Reading an antibody interface with Immunity protein 68

The surface this antibody Fv covers on Immunity protein 68, from Bacillales, consists of two helical stretches and neighbouring loops, where hydrophobic side chains lie among charged ones.

Target sequence: MMYIERWWGEYIGGTDDTYTLIDYFVNREFESDIPTEINVKNILQDFQLNNTREIKDLRQTKDIYYIIEKEFFQDIGCVINLLMDITAIILECQKNGKVHLTDLAGGIMDKNAVISLKVEKEEMAFLSGVLEDFIHNPLSYDLAEFCPEDDMREIAKACKEIITELNI

Starting Fv: VH: QVQLQESGAEVMKPGASVKISCKATGYSLLGHPMEWMKQRPGGGLEYIGEINLIFDSTYYNEKFKGKATFTADTSSNTAYMQLSSLTSEDSAVYYCARGLFDFEYWGQGTTLTVSS VL: DIELTQSPATLSVTPGDSVSLSCRASQSVEKYLHWYQQKSHEPPRLLIKYADELESGIPSRFSGSGSGTDFTLSINSVETEDFGMYFCGQSDDLPYTFGGGTKLEIK

A model of the two together, with the target as the first chain:
Amino acid sequence: MMYIERWWGEYIGGTDDTYTLIDYFVNREFESDIPTEINVKNILQDFQLNNTREIKDLRQTKDIYYIIEKEFFQDIGCVINLLMDITAIILECQKNGKVHLTDLAGGIMDKNAVISLKVEKEEMAFLSGVLEDFIHNPLSYDLAEFCPEDDMREIAKACKEIITELNI
Amino acid sequence: QVQLQESGAEVMKPGASVKISCKATGYSLLGHPMEWMKQRPGGGLEYIGEINLIFDSTYYNEKFKGKATFTADTSSNTAYMQLSSLTSEDSAVYYCARGLFDFEYWGQGTTLTVSS
Amino acid sequence: DIELTQSPATLSVTPGDSVSLSCRASQSVEKYLHWYQQKSHEPPRLLIKYADELESGIPSRFSGSGSGTDFTLSINSVETEDFGMYFCGQSDDLPYTFGGGTKLEIK
């Protein structure tokens, strides 16, 4: 049972963008007995967020996708969903060392589909800074076009709980 | 290790402007909002607002809109607060601070005295 | 704006006494209430974060409790180095606000 289960699946962890992120994780070979370590820096790079030191309007989603093969890619609908999901999974890995992809999405997964996220100070600062802005200004984000105001406040509250528990 | 170093004390005349600096070391200013507070002698703390460089955005407490202006220089990792149209009511100690909702790190304070 | 009311305004104690300082919020701030100590000519120092979490490097004689609107800072066996001002601050909603402070005097 995941530590993040109390948040995961309703809003955070429950969107089409979550599916895209999980597909990104699944698109690799897994070894038995060892979680696959994934550096958050590489996740951000693969989703076109590779310069975390530039000022960027992340309240809107522009050209955020990952490439499956030369001509195929999957778009992120709201980049804030991607960033919240990554941050929640970081917390899971902080608490339990690893996460089974089956626990993130359900369904049938390779038994060896187990990951751990490694995050460095720079990427953690980027995630925290964006999420703090979202917590203060949730209705300024493009996600608000799809969610009622009350739901946006609930998402912001969940987000605040998650980053408060992170050891940063 | 995180440290915040503010500029030195200022003595100013009414009507002038002053710019207080806060140099951050041990982390990048780009990744963490910088918070600003005011404390008058014998008084409590007042929150002025914050600057978030990821979004190039500022929040100002309504009481300080038009009084305070936040800027930053990422190349020197330094945040600034400008106070305009100074009056005796602006005489106070000003702090920069950082933290995830908890203000864990504080500058040493900048004393501003506004007198004729 | 969320008002924080601290009581008492001044507390005079003998070293070795145990004391409690109160902070009350005008509306719920959940657990986003923090305690700070301030000595003369120094910046505030974070003691307790998120109502009850002791900040690293702070002596264990300090503790915090409460949630919602009523919060307490407790000092078990006050030492001479503990005198000064104590402030609560909330970070539940903008603008962030602080209490008026409690002055702890050693008698």

Every structure and effect on binding here is computed, from a prediction model's assessment of the interface, rather than measured. Binder residues carry H: (heavy) or L: (light) and are numbered sequentially along each chain; target residues have no prefix. Each mutant is built on and compared with the baseline, the best design so far.

1. Q: In CDR-H2, H:D56 has no stable contact and H:S57 grazes R59 and D133. Does H:D56->S/H:S57->N improve complementarity? A: No, predicted binding worsens. The asparagine only brushes D133, and H:I54 loses G129, although L:D92 gains a salt bridge to K160. Poorer loop packing may outweigh that gain.

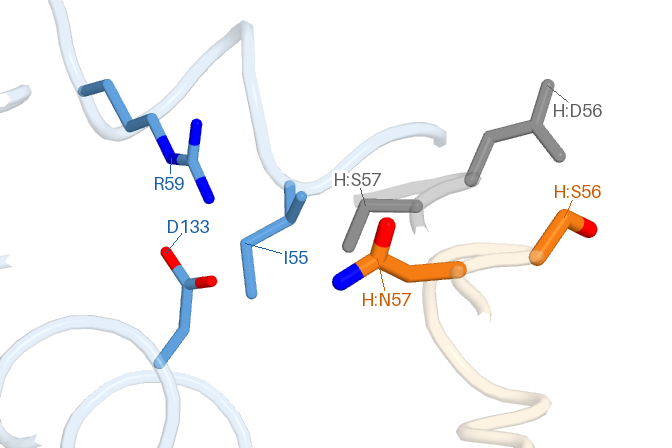
H:D56->S/H:S57->N near I55, R59 and D133, with old side chains gray, new ones orange and target residues blue. Throughout, dashed lines are the polar contacts of just the one model drawn; a bond that most other predictions lack is treated as absent in the text.

2. Q: H:L100 in CDR-H3 rests on I163 and I168, while H:D56 has no steady partner. Good or bad for binding: H:D56->Q/H:L100->F? A: Very bad, as modelled. No reliable pose emerges. The ring may be too bulky for the leucine's site, but neither mutation is tested alone.

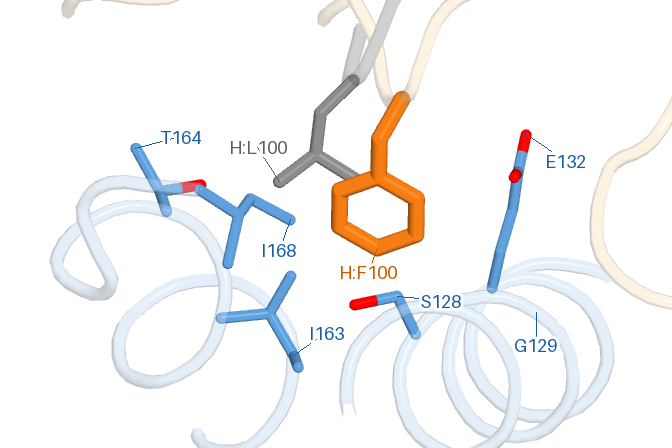
H:L100->F near E132, I163 and I168.

3. Q: L:Y32 in CDR-L1 lies against K160, and L:Y96 in CDR-L3 hydrogen-bonds to H136. Does L:Y32->I/L:Y96->E leave affinity intact? A: No, predicted affinity drops sharply. The Fv cannot be placed with confidence. Losing either ring, or adding an acid near an already acidic helix, could be responsible.

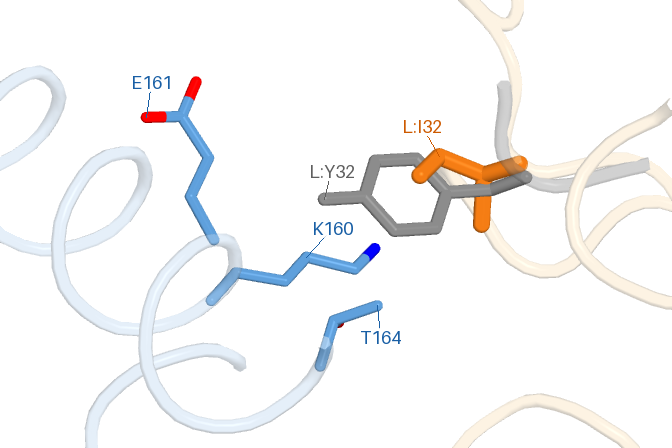
L:Y32->I, overlaid on the baseline pose, with K160, E161 and T164.

4. Q: H:L30 in CDR-H1 skims T52, and L:Y32 contacts K160. What is your best estimate: does H:L30->V/L:Y32->L strengthen, weaken or preserve binding? A: Weakens it greatly, by this prediction. The docking becomes uncertain. Leucine may be a poor substitute for a flat ring lying along a lysine.

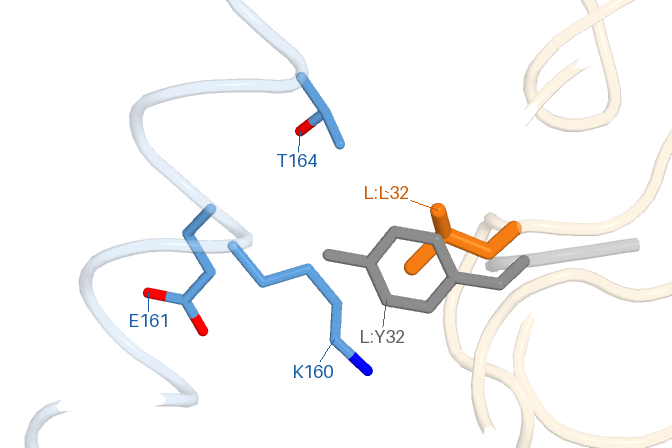
L:Y32->L beside K160, E161 and T164.

5. Q: L:Y32 meets K160, and L:L94 in CDR-L3 leans on H136. Does L:Y32->V/L:L94->V improve the fit? A: No, computed binding is far worse. There is no trustworthy pose to inspect. Three aliphatic replacements for L:Y32 now accompany large losses, suggesting that the tyrosine matters, though each comes with another mutation.

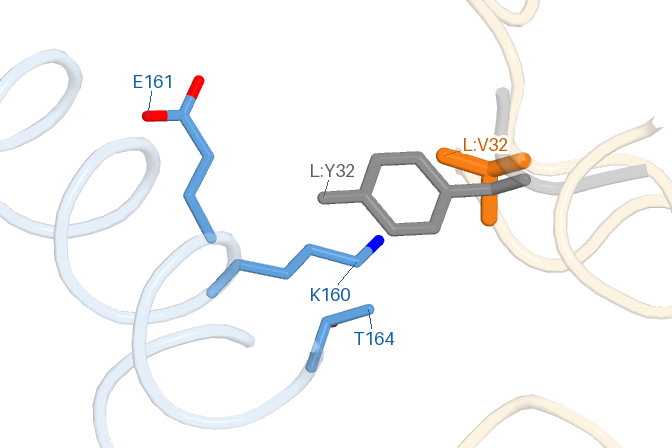
L:Y32->V, overlaid on the baseline pose, with K160, E161 and T164.

6. Q: H:E35 in CDR-H1 sits near the like-charged E132, and H:I54 in CDR-H2 covers F126, G129 and V130. Is H:E35->I/H:I54->L good or bad for binding? A: Good, in the prediction, and both mutations enter the baseline. H:L54 covers the same residues, while H:I35 makes no lasting contact. Relief of charge repulsion is a plausible reason, although leucine's shape may also help.

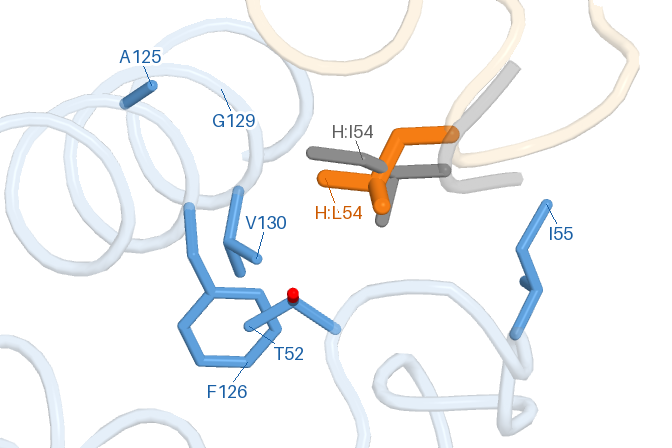
H:I54->L against F126, G129 and V130.

7. Q: H:E50 in CDR-H2 also lies near E132, and H:F101 in CDR-H3 nestles against I135, K160 and T164. Does H:E50->N/H:F101->V leave affinity intact? A: No, expected affinity falls steeply. The complex has no dependable pose. Shrinking the phenylalanine probably costs more packing than removing an acid can repay, but the two effects are not separated.

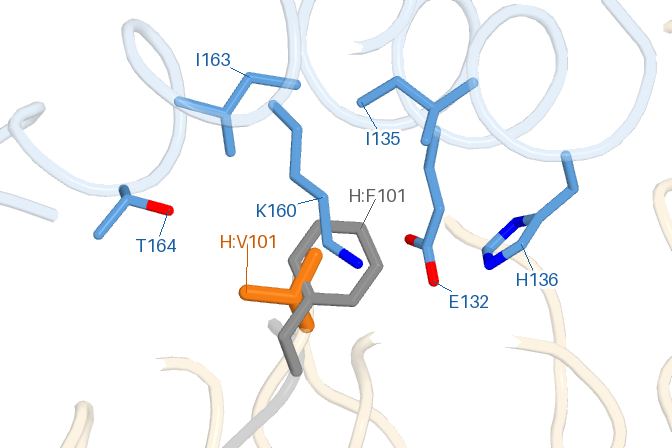
H:F101->V among I135, K160 and T164.

8. Q: H:H32 in CDR-H1 only just reaches A125. Would you estimate that H:H32->F strengthens, weakens or preserves binding? A: Strengthens, by this computation, and it joins the baseline. The phenylalanine packs against I168. This lone mutation earns the credit, probably because a nonpolar ring suits isoleucine better than polar histidine does.

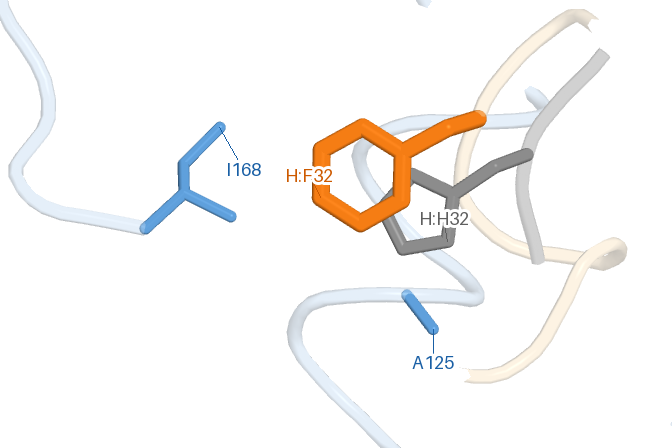
H:H32->F with A125 and I168.

9. Q: H:S28 in CDR-H1 has no regular partner, while H:F55 in CDR-H2 spans L58, R59, V130 and D133. Does H:S28->D/H:F55->L improve complementarity? A: Yes, predicted binding improves, and both are carried forward. H:D28 forms a salt bridge with R53, and H:L55 keeps only V130 and D133. H:L30 now packs against R53, and H:S57 hydrogen-bonds to D133. The charge pair may anchor CDR-H1 while the smaller leucine lets CDR-H2 settle.

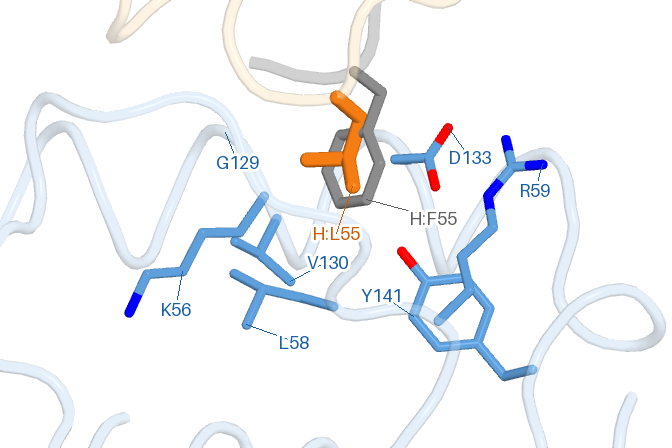
H:F55->L near L58, R59, V130 and D133.

10. Q: H:L30 touches R53, and H:L55 touches V130 and D133. Good or bad for binding: H:L30->I/H:L55->F? A: Bad, as computed. Isoleucine keeps R53 and phenylalanine adds L58, R59 and Y141, yet the hydrogen bond from H:S57 to D133 disappears. The wider contact may come at the price of that polar interaction.

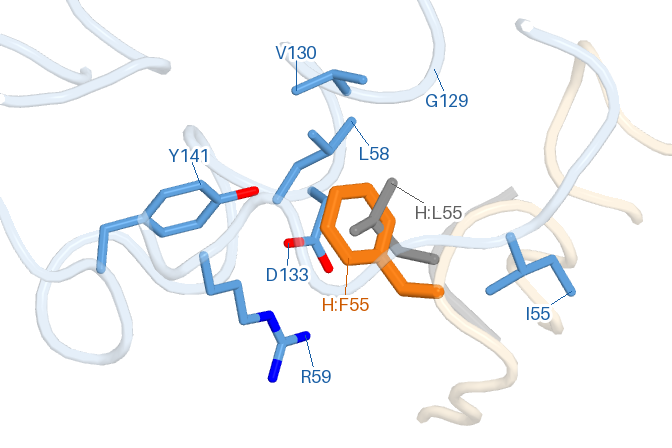
H:L55->F near L58, R59, V130, D133 and Y141.

11. Q: In CDR-H1, H:L29 makes no consistent contact and H:L30 rests on R53. Does H:L29->I/H:L30->I leave affinity intact? A: Yes, predicted affinity is about the same, and the baseline stays. Both isoleucines behave like the leucines, though packing lapses between H:L100 and I163 and between L:Y96 and H136. This tolerance points to H:L55->F as the likelier burden in mutant 10.

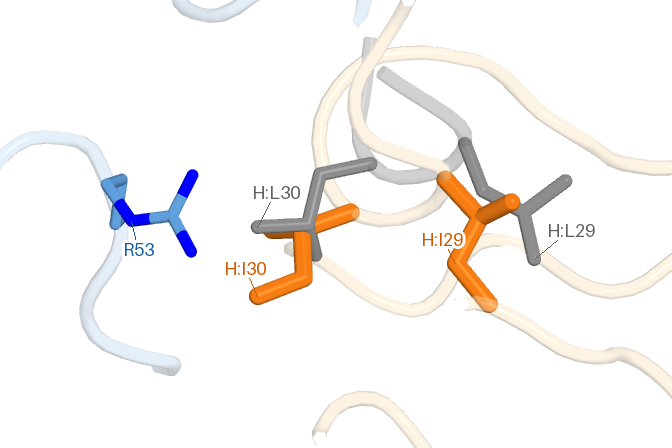
H:L29->I/H:L30->I with R53.

12. Q: H:P33 in CDR-H1 abuts E132, and L:L94 abuts H136. By your estimate, does H:P33->L/L:L94->I strengthen, weaken or preserve binding? A: Weakens it severely, in the model. Both new residues keep those partners, but H:F101 trades I135 and T164 for I163. H:N52 loses its hydrogen bond to E132, while H:E50 gains one to H136. The centre of the interface seems to shift, and either mutation could cause it.

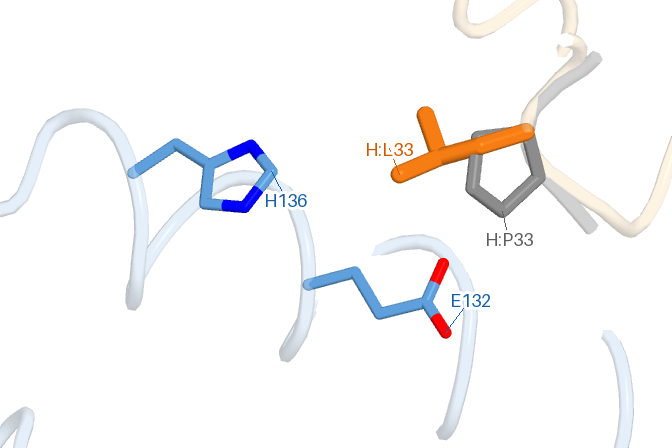
H:P33->L beside E132 and H136.

13. Q: H:G31 in CDR-H1 grazes A125, S128 and G129, while H:F101 contacts I135, K160 and T164. Does H:G31->W/H:F101->D improve the fit? A: No, modelled binding is much worse. No convincing pose remains. Tryptophan may crowd the helix, but the parallel with mutant 7 suggests that H:F101 supplies packing that small side chains cannot.

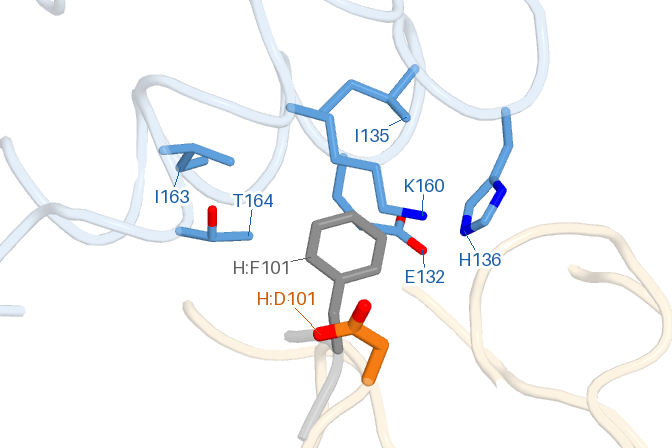
H:F101->D, overlaid on the baseline pose, with I135, K160 and T164.

14. Q: H:G31 skims A125, S128 and G129, and H:P33 meets E132. Is H:G31->Y/H:P33->F good or bad for binding? A: Neither, by prediction, so the baseline stands. Tyrosine hydrogen-bonds to T52 and E122 and packs against them, A125 and F126. Phenylalanine reaches E132, D133 and H136, while H:E50 gains H136 and H:L55 gains L58. However, H:F32 leaves I168, and H:N52 loses hydrogen bonds to E132 and the G129 backbone. Gains and losses apparently cancel.

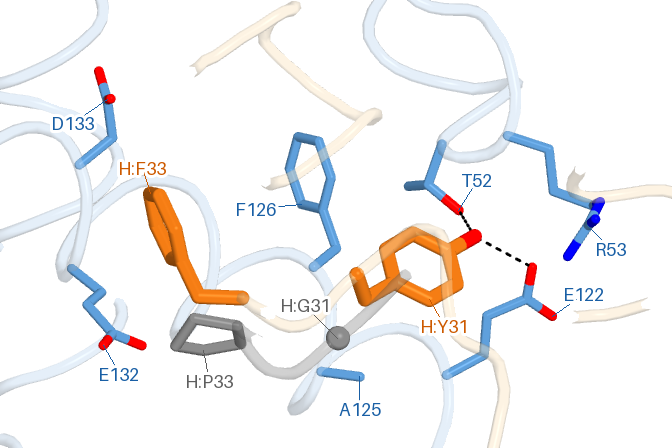
H:G31->Y/H:P33->F with T52, E122, A125, F126, E132 and D133.

15. Q: H:L54 sits on F126 and G129, and L:Y32 on K160. Does H:L54->Y/L:Y32->L leave affinity intact? A: No, computed affinity drops a long way. H:Y54 keeps F126 but swaps G129 for T52, and L:L32 touches K160 and T164. Although L:D92 gains a salt bridge to K160, hydrogen bonds from L:S91 to K160 and H:S57 to D133 vanish, as does H:L100's contact with I163. Both sites may be disturbed.

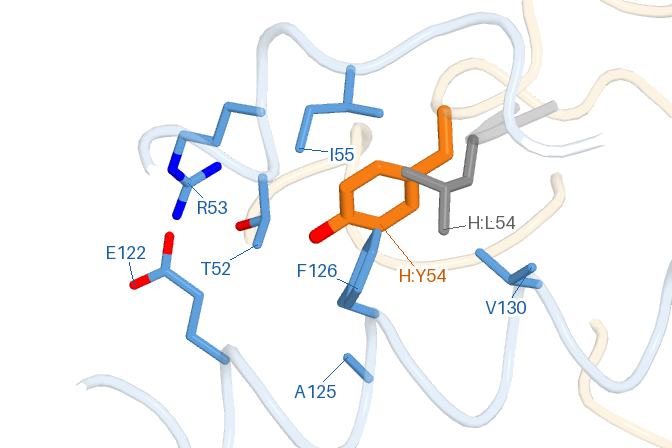
H:L54->Y near T52, F126 and V130.

16. Q: H:L30 contacts R53, and L:Y50 in CDR-L2 lies on T164. Would you expect H:L30->V/L:Y50->F to strengthen, weaken or preserve binding? A: Preserves it, by this prediction, and the baseline is unchanged. Valine lets go of R53, while phenylalanine keeps T164. That R53 packing and the tyrosine hydroxyl both look dispensable, which shifts suspicion in mutant 4 toward L:Y32->L.

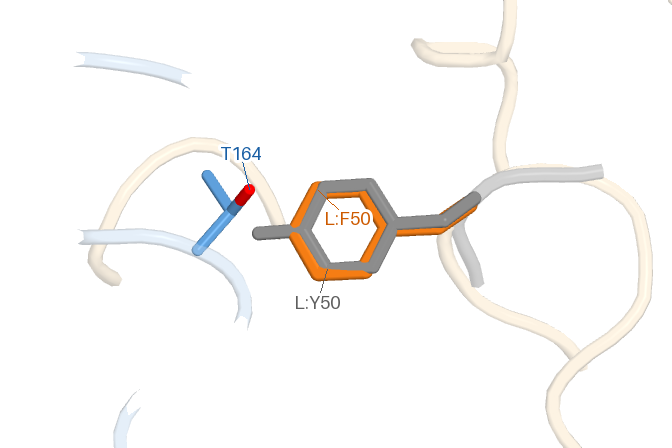
L:Y50->F against T164.

17. Q: H:L54 covers F126 and G129. Does H:L54->K improve complementarity? A: No, predicted binding worsens greatly. Lysine keeps only F126. H:P33 leaves E132 and H:N52 loses its hydrogen bonds to G129 and E132, though H:F101 gains I163. A charge on this nonpolar patch probably unseats the surrounding loop.

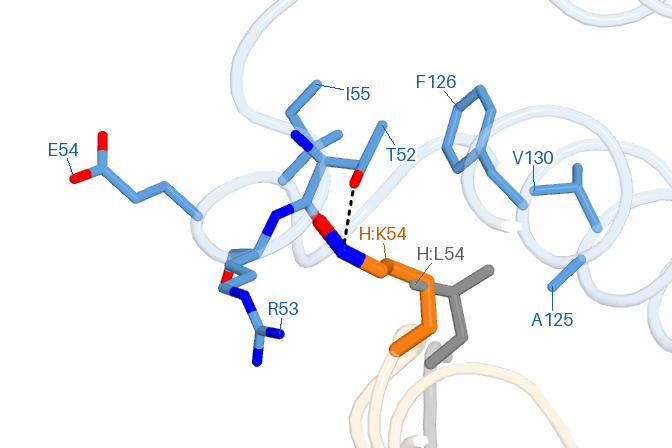
H:L54->K near I55, F126 and V130.

The best design is mutant 9, which carries H:S28->D/H:H32->F/H:E35->I/H:I54->L/H:F55->L and is predicted to bind far better than the starting Fv, with a confidently modelled interface.

Final Fv: VH: QVQLQESGAEVMKPGASVKISCKATGYDLLGFPMIWMKQRPGGGLEYIGEINLLLDSTYYNEKFKGKATFTADTSSNTAYMQLSSLTSEDSAVYYCARGLFDFEYWGQGTTLTVSS VL: DIELTQSPATLSVTPGDSVSLSCRASQSVEKYLHWYQQKSHEPPRLLIKYADELESGIPSRFSGSGSGTDFTLSINSVETEDFGMYFCGQSDDLPYTFGGGTKLEIK

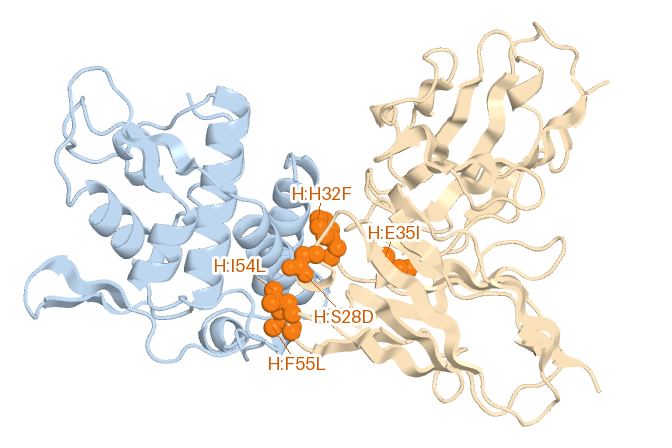
The final complex, with the target pale blue, the binder pale orange and side chains that differ from the start as orange spheres.

So what does this target want? The predictions favor aromatic rings around K160: phenylalanine at H:101, which also reaches I135 and T164, and tyrosine at L:32, supported by backbone hydrogen bonds from L:S91 and L:D92. Both preferences are inferred from paired mutations. Single mutations give firmer support to phenylalanine over histidine at H:32, facing I168, and leucine over lysine at H:54, facing F126 and G129.

More tentatively, they favor leucines at H:55 and H:100, an acid at H:28 opposite R53, an uncharged residue at H:35 near E132, and small hydrogen-bonding side chains at H:52 and H:57. H:30 tolerates other aliphatic residues, and L:50 can do without its hydroxyl. They disfavor shrinking the rings around K160, putting lysine at H:54, and enlarging the leucines at H:54, H:55 or H:100 into aromatics. Added contacts bring no predicted gain in the mutants where they displace existing hydrogen bonds.